# Mutating a nanobody against a Bosea phage tail fiber protein

## The starting design

The starting design was a nanobody (VHH) modelled against a phage tail fiber protein from Bosea sp. Root670, possibly a single domain of it. All structures and binding effects here came from computational prediction, not from bench experiments.

Target sequence: MANLTSYARKKLGDHLVGHAAWTMPSPVYLALFTADPGLSGSFAAEVAGGDYARVNISAALSDADPTSGLIVNSTIITFPTPSASWGVVSHVGLCDAAAAGNLLTRQPLSVARLISSGDPFMLLEGQIQFSFA

Starting nanobody, numbered sequentially along the chain: EVQLVESGGGLVQTGDSLRLSCAASGSLSGNNVMAWFRQAPGKQRELVARVTSDGRTSYADFAKVRFTISRDTAKQTVYLQMSSLRPEDTAVYYCAVYEASGQYWGQGTQVTVSS

The two are predicted to dock like this:
Amino acid sequence: MANLTSYARKKLGDHLVGHAAWTMPSPVYLALFTADPGLSGSFAAEVAGGDYARVNISAALSDADPTSGLIVNSTIITFPTPSASWGVVSHVGLCDAAAAGNLLTRQPLSVARLISSGDPFMLLEGQIQFSFA
Amino acid sequence: EVQLVESGGGLVQTGDSLRLSCAASGSLSGNNVMAWFRQAPGKQRELVARVTSDGRTSYADFAKVRFTISRDTAKQTVYLQMSSLRPEDTAVYYCAVYEASGQYWGQGTQVTVSS
């Protein structure tokens, strides 16, 4: 399973085989990381300070494609304007809460981005993708 | 590398119109967004309007009625037509381009609206 954390793999797996129900995460949020959060879904490298906040992206994500299962962001995702440098952001991840919570997926950005104070950051349509093949 | 050259700023009176333009040099990915932001003294930079490479536009609430964004794809140029200008529109206006590999900013152009 691509991009899923250990938490998400266990929840989906147990649900799929009828052993434990998993309530859909709602809303879901996009978080930014300066290093790969890894399979364990660590928040140690999540951006902090500088008016950083996760963004609710529930409305920005497509339904899963009925053939491929592909989910993309179908609208642009815009983060709050940084009040201090957020550093070099290399990864993003889907979370089930605005703060704390669980990391569900993670993926690298195609190019790591230095996010400087005062420079709004956005992700264009299609830059966030999930697949389960 | 993408470089942005802005023009059209200046001092105008309340009620005037002004057109900003910004030309991008260098190659852009096919999926890109050109945008205008503004920053008033003591405030954070805020989105004014943006336009995708296939022409879809989005506006901040304060800009919806009075401002129009457009682009000329052949010239890689974005425009902001500002109408019915007010003193609260006084700011440095920044051109930005977002694409797959990065984001790029112009130097900014001052717009000052006197009462």
């Amino acid at each position: 399973m691509a991009n899923l954390t250990s938490y998400a793999r266990k929840k989906l797996g147990d649900h799929l085989v009828g052993h434990a129900a998993w309530t859909m995460p709602s809303p879901v949020y996009l978080a930014l990381f300066t290093a790969d959060p890894g399979l364990s879904g660590s928040f140690a490298a999540e951006v902090a300070g500088g008016d950083y906040a996760r963004v609710n992206i529930s409305a920005a994500l497509s339904d899963a494609d009925p053939t491929s299962g592909l989910i993309v962001n179908s609208t642009i995702i815009t983060f709050p304007t940084p009040s201090a440098s957020w550093g070099v952001v290399s990864h993003v991840g889907l979370c089930d809460a605005a703060a704390a919570g669980n990391l569900l997926t993670r993926q690298p950005l195609s190019v790591a981005r230095l996010i400087s104070s005062g420079d709004p950051f956005m992700l264009l349509e299609g830059q966030i993708q999930f697949s389960f093949a | 590398e993408v470089q942005l050259v802005e023009s059209g700023g200046g001092l105008v009176q309340t009620g005037d119109s002004l057109r900003l333009s910004c030309a991008a040099s260098g190659s852009l990915s096919g999926n890109n967004v050109m945008a205008w932001f503004r920053q008033a003294p003591g405030k954070q930079r805020e989105l004014v309007a943006r336009v995708t490479s296939d022409g879809r536009t989005s506006y901040a609430d304060f800009a919806k009625v009075r401002f129009t964004i457009s682009r000329d794809t052949a010239k890689q140029t974005v425009y902001l037509q500002m109408s019915s200008l007010r003193p609260e529109d006084t700011a440095v206006y920044y051109c930005a381009v977002y694409e797959a590999s990065g984001q790029y900013w112009g130097q900014g152009t001052q717009v000052t609206v006197s009462s």

The nanobody sat mostly against loops. Its CDR3 residue Y98 lay across target F121, M122 and L124, while CDR1 residues N31 and V33 also met L124. From CDR2, R50 reached target I76, T78 and M122, and R56 paired with E125. Framework residues F37, Q44, R45 and W105 covered the target around T81, D119 and P120.

Each step mutated the nanobody and compared the result with the working design, the best one so far.

## Step 1: Y98G and E99Y

Y98 hydrogen-bonded to the backbone of target P120 and rested against F121, M122 and L124, while E99 only grazed the target. Incorporating Y98G and E99Y was predicted to reduce affinity sharply. No reliable pose emerged. Glycine probably left a hole where the ring had been, though E99Y may have contributed.

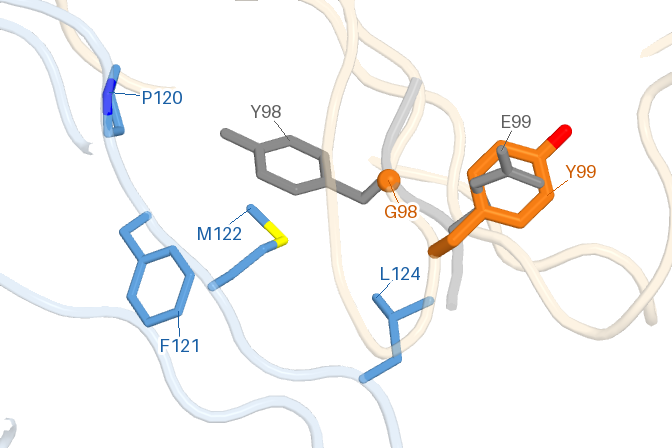
Y98G and E99Y laid onto the earlier pose near target P120, F121, M122 and L124, with old side chains gray, new ones orange and target residues blue. These views use one predicted model apiece and draw its polar contacts as dashes; only those that persist from model to model count as bonds in the text.

## Step 2: N31P and T52P

N31 touched target L124 and hydrogen-bonded to the E125 backbone; T52 brushed I76. For predicted binding, N31P with T52P was very harmful. The complex could not be placed with confidence. Proline donates no hydrogen bonds and restricts the backbone, so either loop may have been distorted.

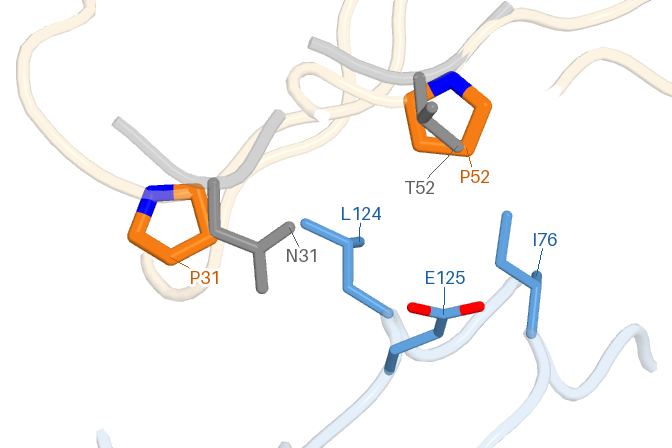
N31P and T52P beside target I76, L124 and E125.

## Step 3: A100I and S101D

The A100 backbone hydrogen-bonded to target R113, and S101 skimmed V111 and R113. Against the working design, A100I with S101D was logged as better in predicted binding, and both were carried forward.

I100 kept the R113 bond, added a backbone bond to Q127 and nestled against L124 and Q127. D101 hydrogen-bonded to S110 and touched V111. Nanobody Q103 also gained a bond to R113, while Y98 left L124. The branched isoleucine plausibly covered exposed hydrophobic surface while aspartate supplied a polar anchor, but their shares could not be separated.

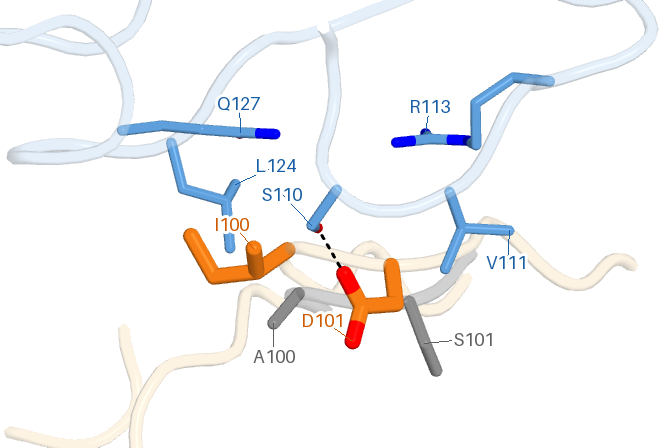
A100I and S101D among target S110, V111, R113, L124 and Q127.

## Step 4: N31W and T52G

N31 still met target L124 and E125, and T52 sat at the edge of I76. When N31W and T52G were applied, predicted binding went far down. No dependable pose remained. Tryptophan may have been too bulky, or glycine may have loosened CDR2.

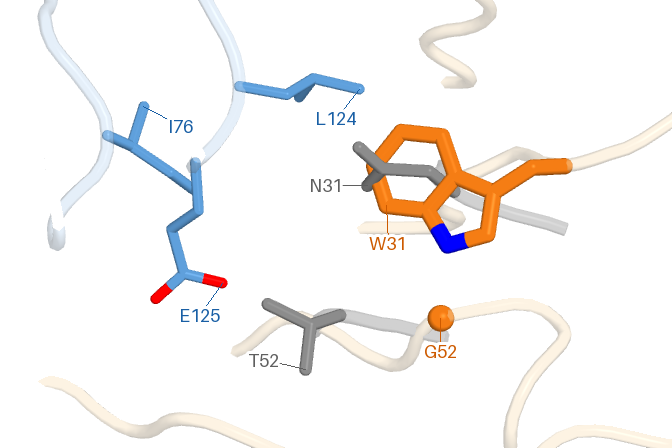
N31W and T52G near target I76, L124 and E125.

## Step 5: Y98F and D101V

Y98 held the target P120 backbone and lay along P120 to M122; D101 engaged S110 and V111. The computed read on Y98F with D101V was a large loss in affinity. The placement became uncertain. Both mutations stripped polar groups, so lost hydrogen bonding was a plausible cause, at either position.

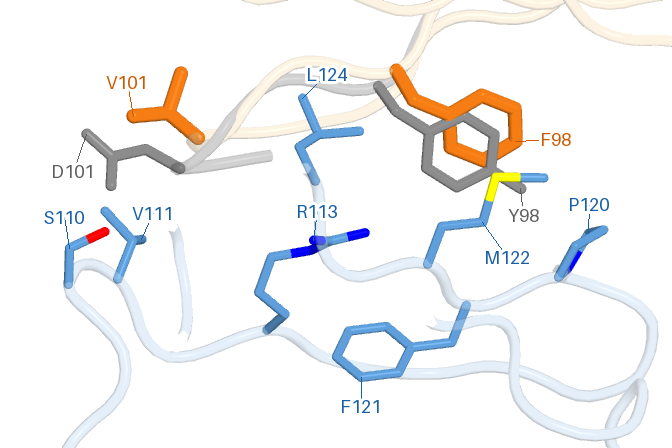
Y98F and D101V with target S110, V111, R113, P120 and M122.

## Step 6: N31S and N32M

N31 contacted target L124 and the E125 backbone, whereas N32 hardly reached L124. Incorporating N31S and N32M was predicted to reduce affinity. Both new residues only grazed L124, and the E125 bond disappeared, although nanobody V33 picked up I76. Serine was probably too short to replace asparagine, and methionine added no evident contact.

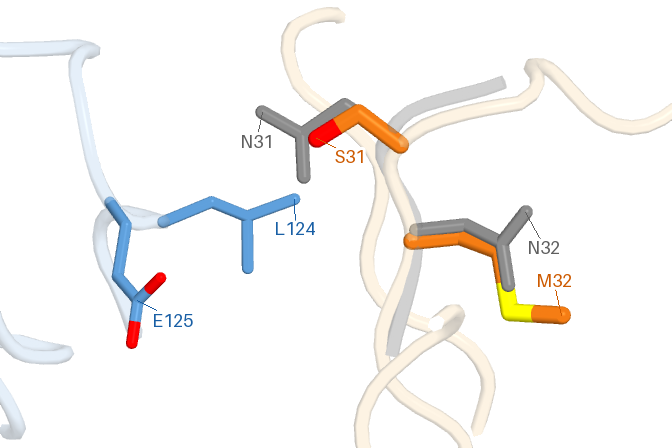
N31S and N32M beside target L124 and E125.

## Step 7: R56H and Y98R

R56 formed a salt bridge with target E125, and Y98 covered P120 to M122. For modelled binding, R56H with Y98R was severely harmful. No trustworthy pose was found. Histidine is short and mostly neutral, making it a weak salt-bridge partner, while arginine likely suited the nonpolar patch poorly.

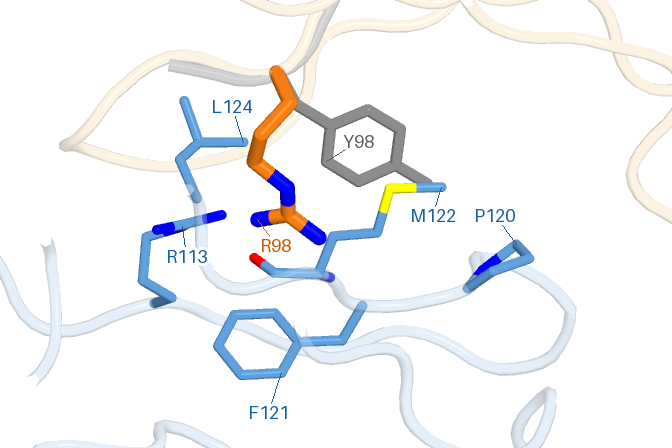
Y98R laid onto the earlier pose near target R113, P120, F121, M122 and L124.

## Step 8: V33Y and T52I

V33 leaned on target L124, and T52 lightly touched I76. V33Y with T52I went into the log as far worse than the working design in predicted binding. The arrangement of the chains was unresolved. Tyrosine may have crowded a space that fitted valine, though T52I could also have been responsible.

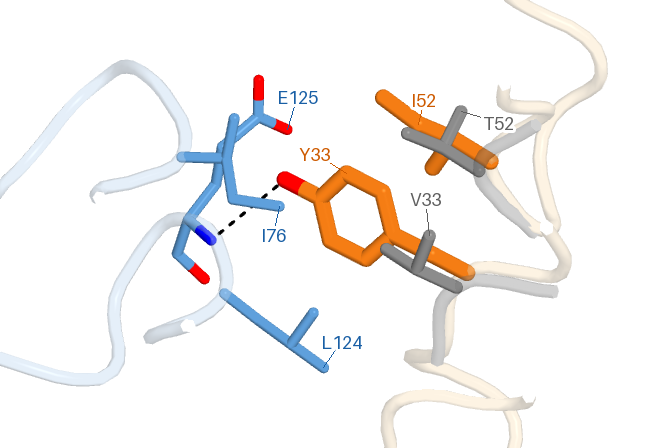
V33Y and T52I near target I76, L124 and E125.

## Step 9: Y98W and I100V

Y98 bonded to the target P120 backbone and contacted P120 to M122. I100 lay against L124 and Q127, with backbone bonds to R113 and Q127. With Y98W and I100V applied, predicted binding fell steeply.

W98 kept the P120 bond but lost F121, and V100 retained only the backbone bond to Q127. The D101 bond to target S110, the Q103 bond to R113 and the R50 contact with I76 also vanished. A larger ring beside a smaller aliphatic residue may have unseated CDR3.

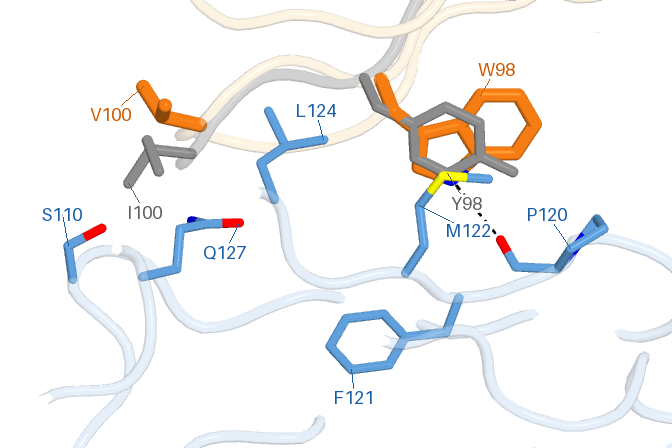
Y98W and I100V among target S110, P120, F121, M122, L124 and Q127.

## Step 10: R56N and Q103I

R56 paired with target E125, and Q103 hydrogen-bonded to R113 and the P120 backbone. The prediction for R56N with Q103I read as a heavy loss in affinity. No credible pose survived. Asparagine has no charge and isoleucine no polar side chain, so both sites probably lost their partners.

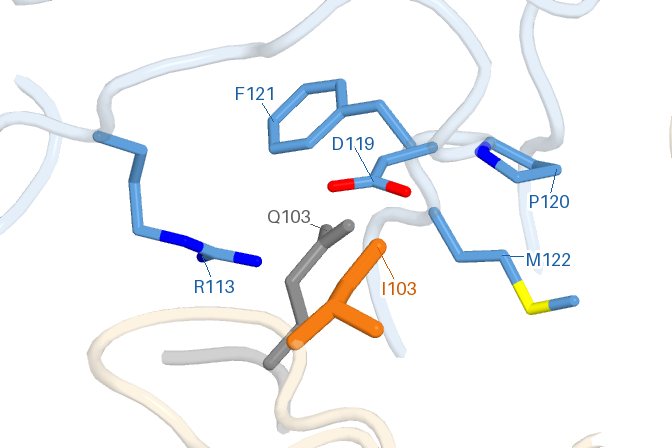
Q103I laid onto the earlier pose near target R113, D119 and P120.

## Step 11: R50S and G102S

R50 lay against target I76 and M122 and hydrogen-bonded to T78; G102 just reached R113. Incorporating R50S and G102S was predicted to boost affinity, and both joined the working design.

The contacts did not explain the gain. S50 only brushed I76, S102 only brushed R113, and I100 lost its R113 bond, although V33 now met I76. Removing a bulky charge from nonpolar surroundings may have helped, as may stiffening CDR3.

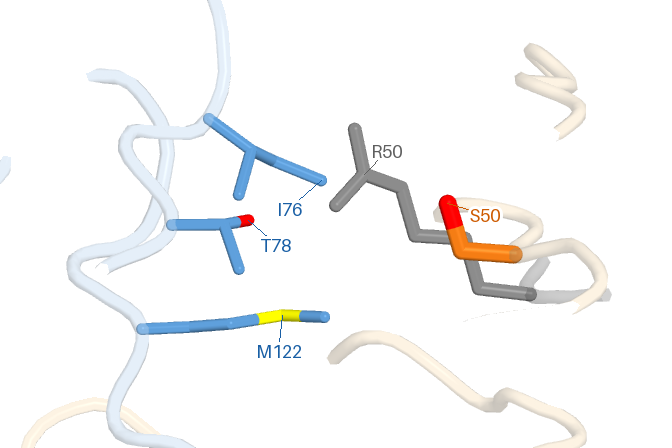
R50S beside target I76, T78 and M122.

## Step 12: D101Y and S102G

D101 bonded to target S110 and touched V111, while S102 skimmed R113. For predicted binding, D101Y with the reversion S102G was strongly harmful. Y101 kept V111 but lost S110, G102 still grazed R113, and I100 came off L124. The loop had perhaps lost a polar anchor, regained flexibility, or both.

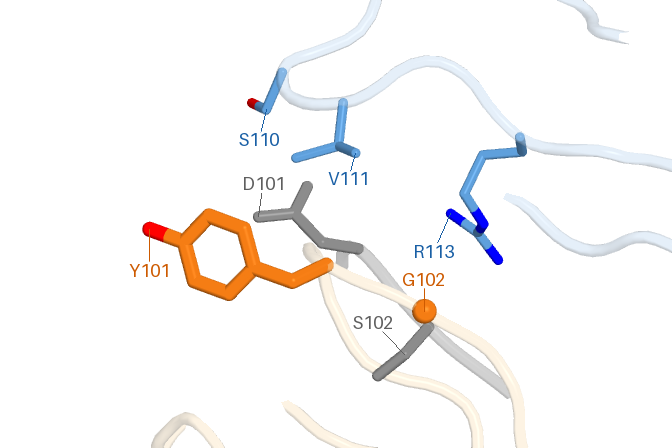
D101Y and S102G near target S110, V111 and R113.

## Step 13: N31R and Y98W

N31 bonded to the target E125 backbone, and Y98 remained on P120 to M122. Relative to the working design, N31R with Y98W was logged as far worse in computed binding. The pose was left in doubt. W98 had held a pose in step 9, hinting that the long arginine added to the disruption, although the background also differed.

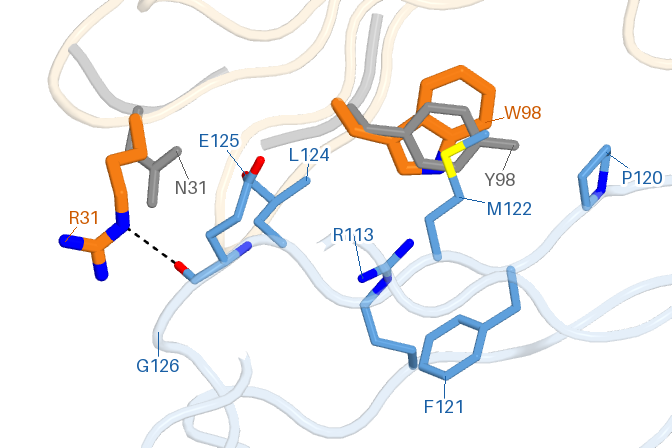
Y98W and N31R near target P120, M122, L124 and E125.

## Step 14: R56K and Q103H

R56 made its salt bridge with target E125, and Q103 bonded to R113 and the P120 backbone. When R56K and Q103H were applied, predicted binding went up, and both were kept.

K56 preserved the salt bridge, lay against E125 and bonded to the S74 backbone. H103 kept R113 and traded P120 for a hydrogen bond and close contact with D119. Nanobody W105 also bonded to D119, while R45 lost its salt bridge there. V33 shifted from target I76 to M122, and nanobody D54 came near the like-charged E125. Unlike the replacements in steps 7 and 10, these preserved the charge at 56 and the polarity at 103, which probably let them add contacts.

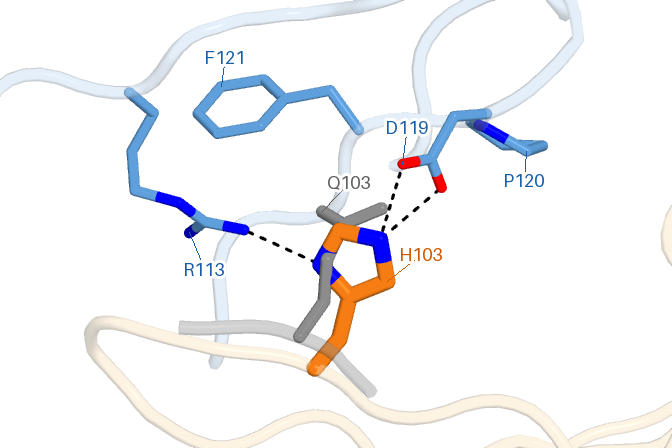
Q103H among target R113, D119, P120 and F121.

## Step 15: D54I and Y98T

D54 sat near the negative charge of target E125, and Y98 held the P120 backbone and M122. The computed read on D54I with Y98T was a major loss in affinity. No convincing pose formed. Any relief from repulsion may have been outweighed by losing the ring at 98, or isoleucine may have disturbed CDR2.

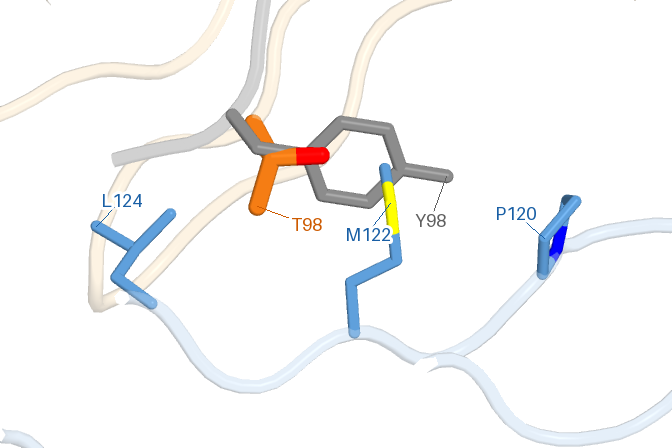
Y98T beside target P120, M122 and L124.

## The final design

The best design came from step 14 and carried R50S, R56K, A100I, S101D, G102S and Q103H. Its predicted binding was far better than the start's, and its modelled interface was confident.

Final nanobody: EVQLVESGGGLVQTGDSLRLSCAASGSLSGNNVMAWFRQAPGKQRELVASVTSDGKTSYADFAKVRFTISRDTAKQTVYLQMSSLRPEDTAVYYCAVYEIDSHYWGQGTQVTVSS

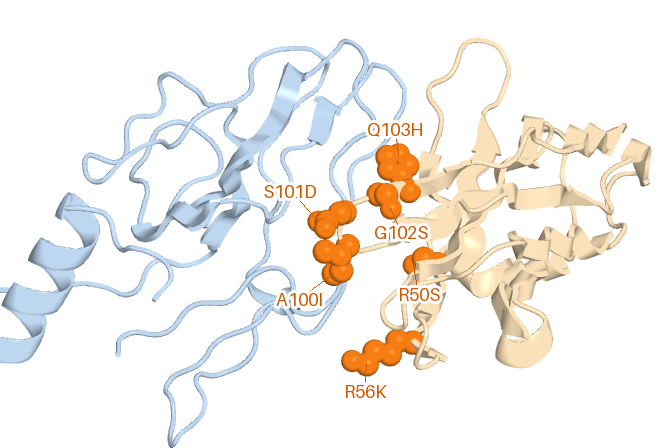
The whole final complex, with the target pale blue, the nanobody pale orange and side chains that differ from the start as orange spheres.

## What the target wants from a binder

The predictions favored nonpolar cover for target P120, M122 and L124, supplied by nanobody Y98, I100 and V33, with framework F37 and W105 against P120. Every variant lacking Y98 fared far worse, even with another aromatic there.

Around that patch they favored well-fitted polar groups: N31 for the target E125 backbone, a positive K56 for its carboxylate, D101 for S110, and H103 between R113 and D119. Serines at 50 and 102 were favored together, despite making little contact.

They disfavored replacing Y98 or N31, enlarging V33, shrinking I100, neutralizing position 56, putting hydrophobic residues at 101 or 103, and placing proline, glycine or isoleucine at 52. Because the mutations came in pairs, each of these preferences remains an inference.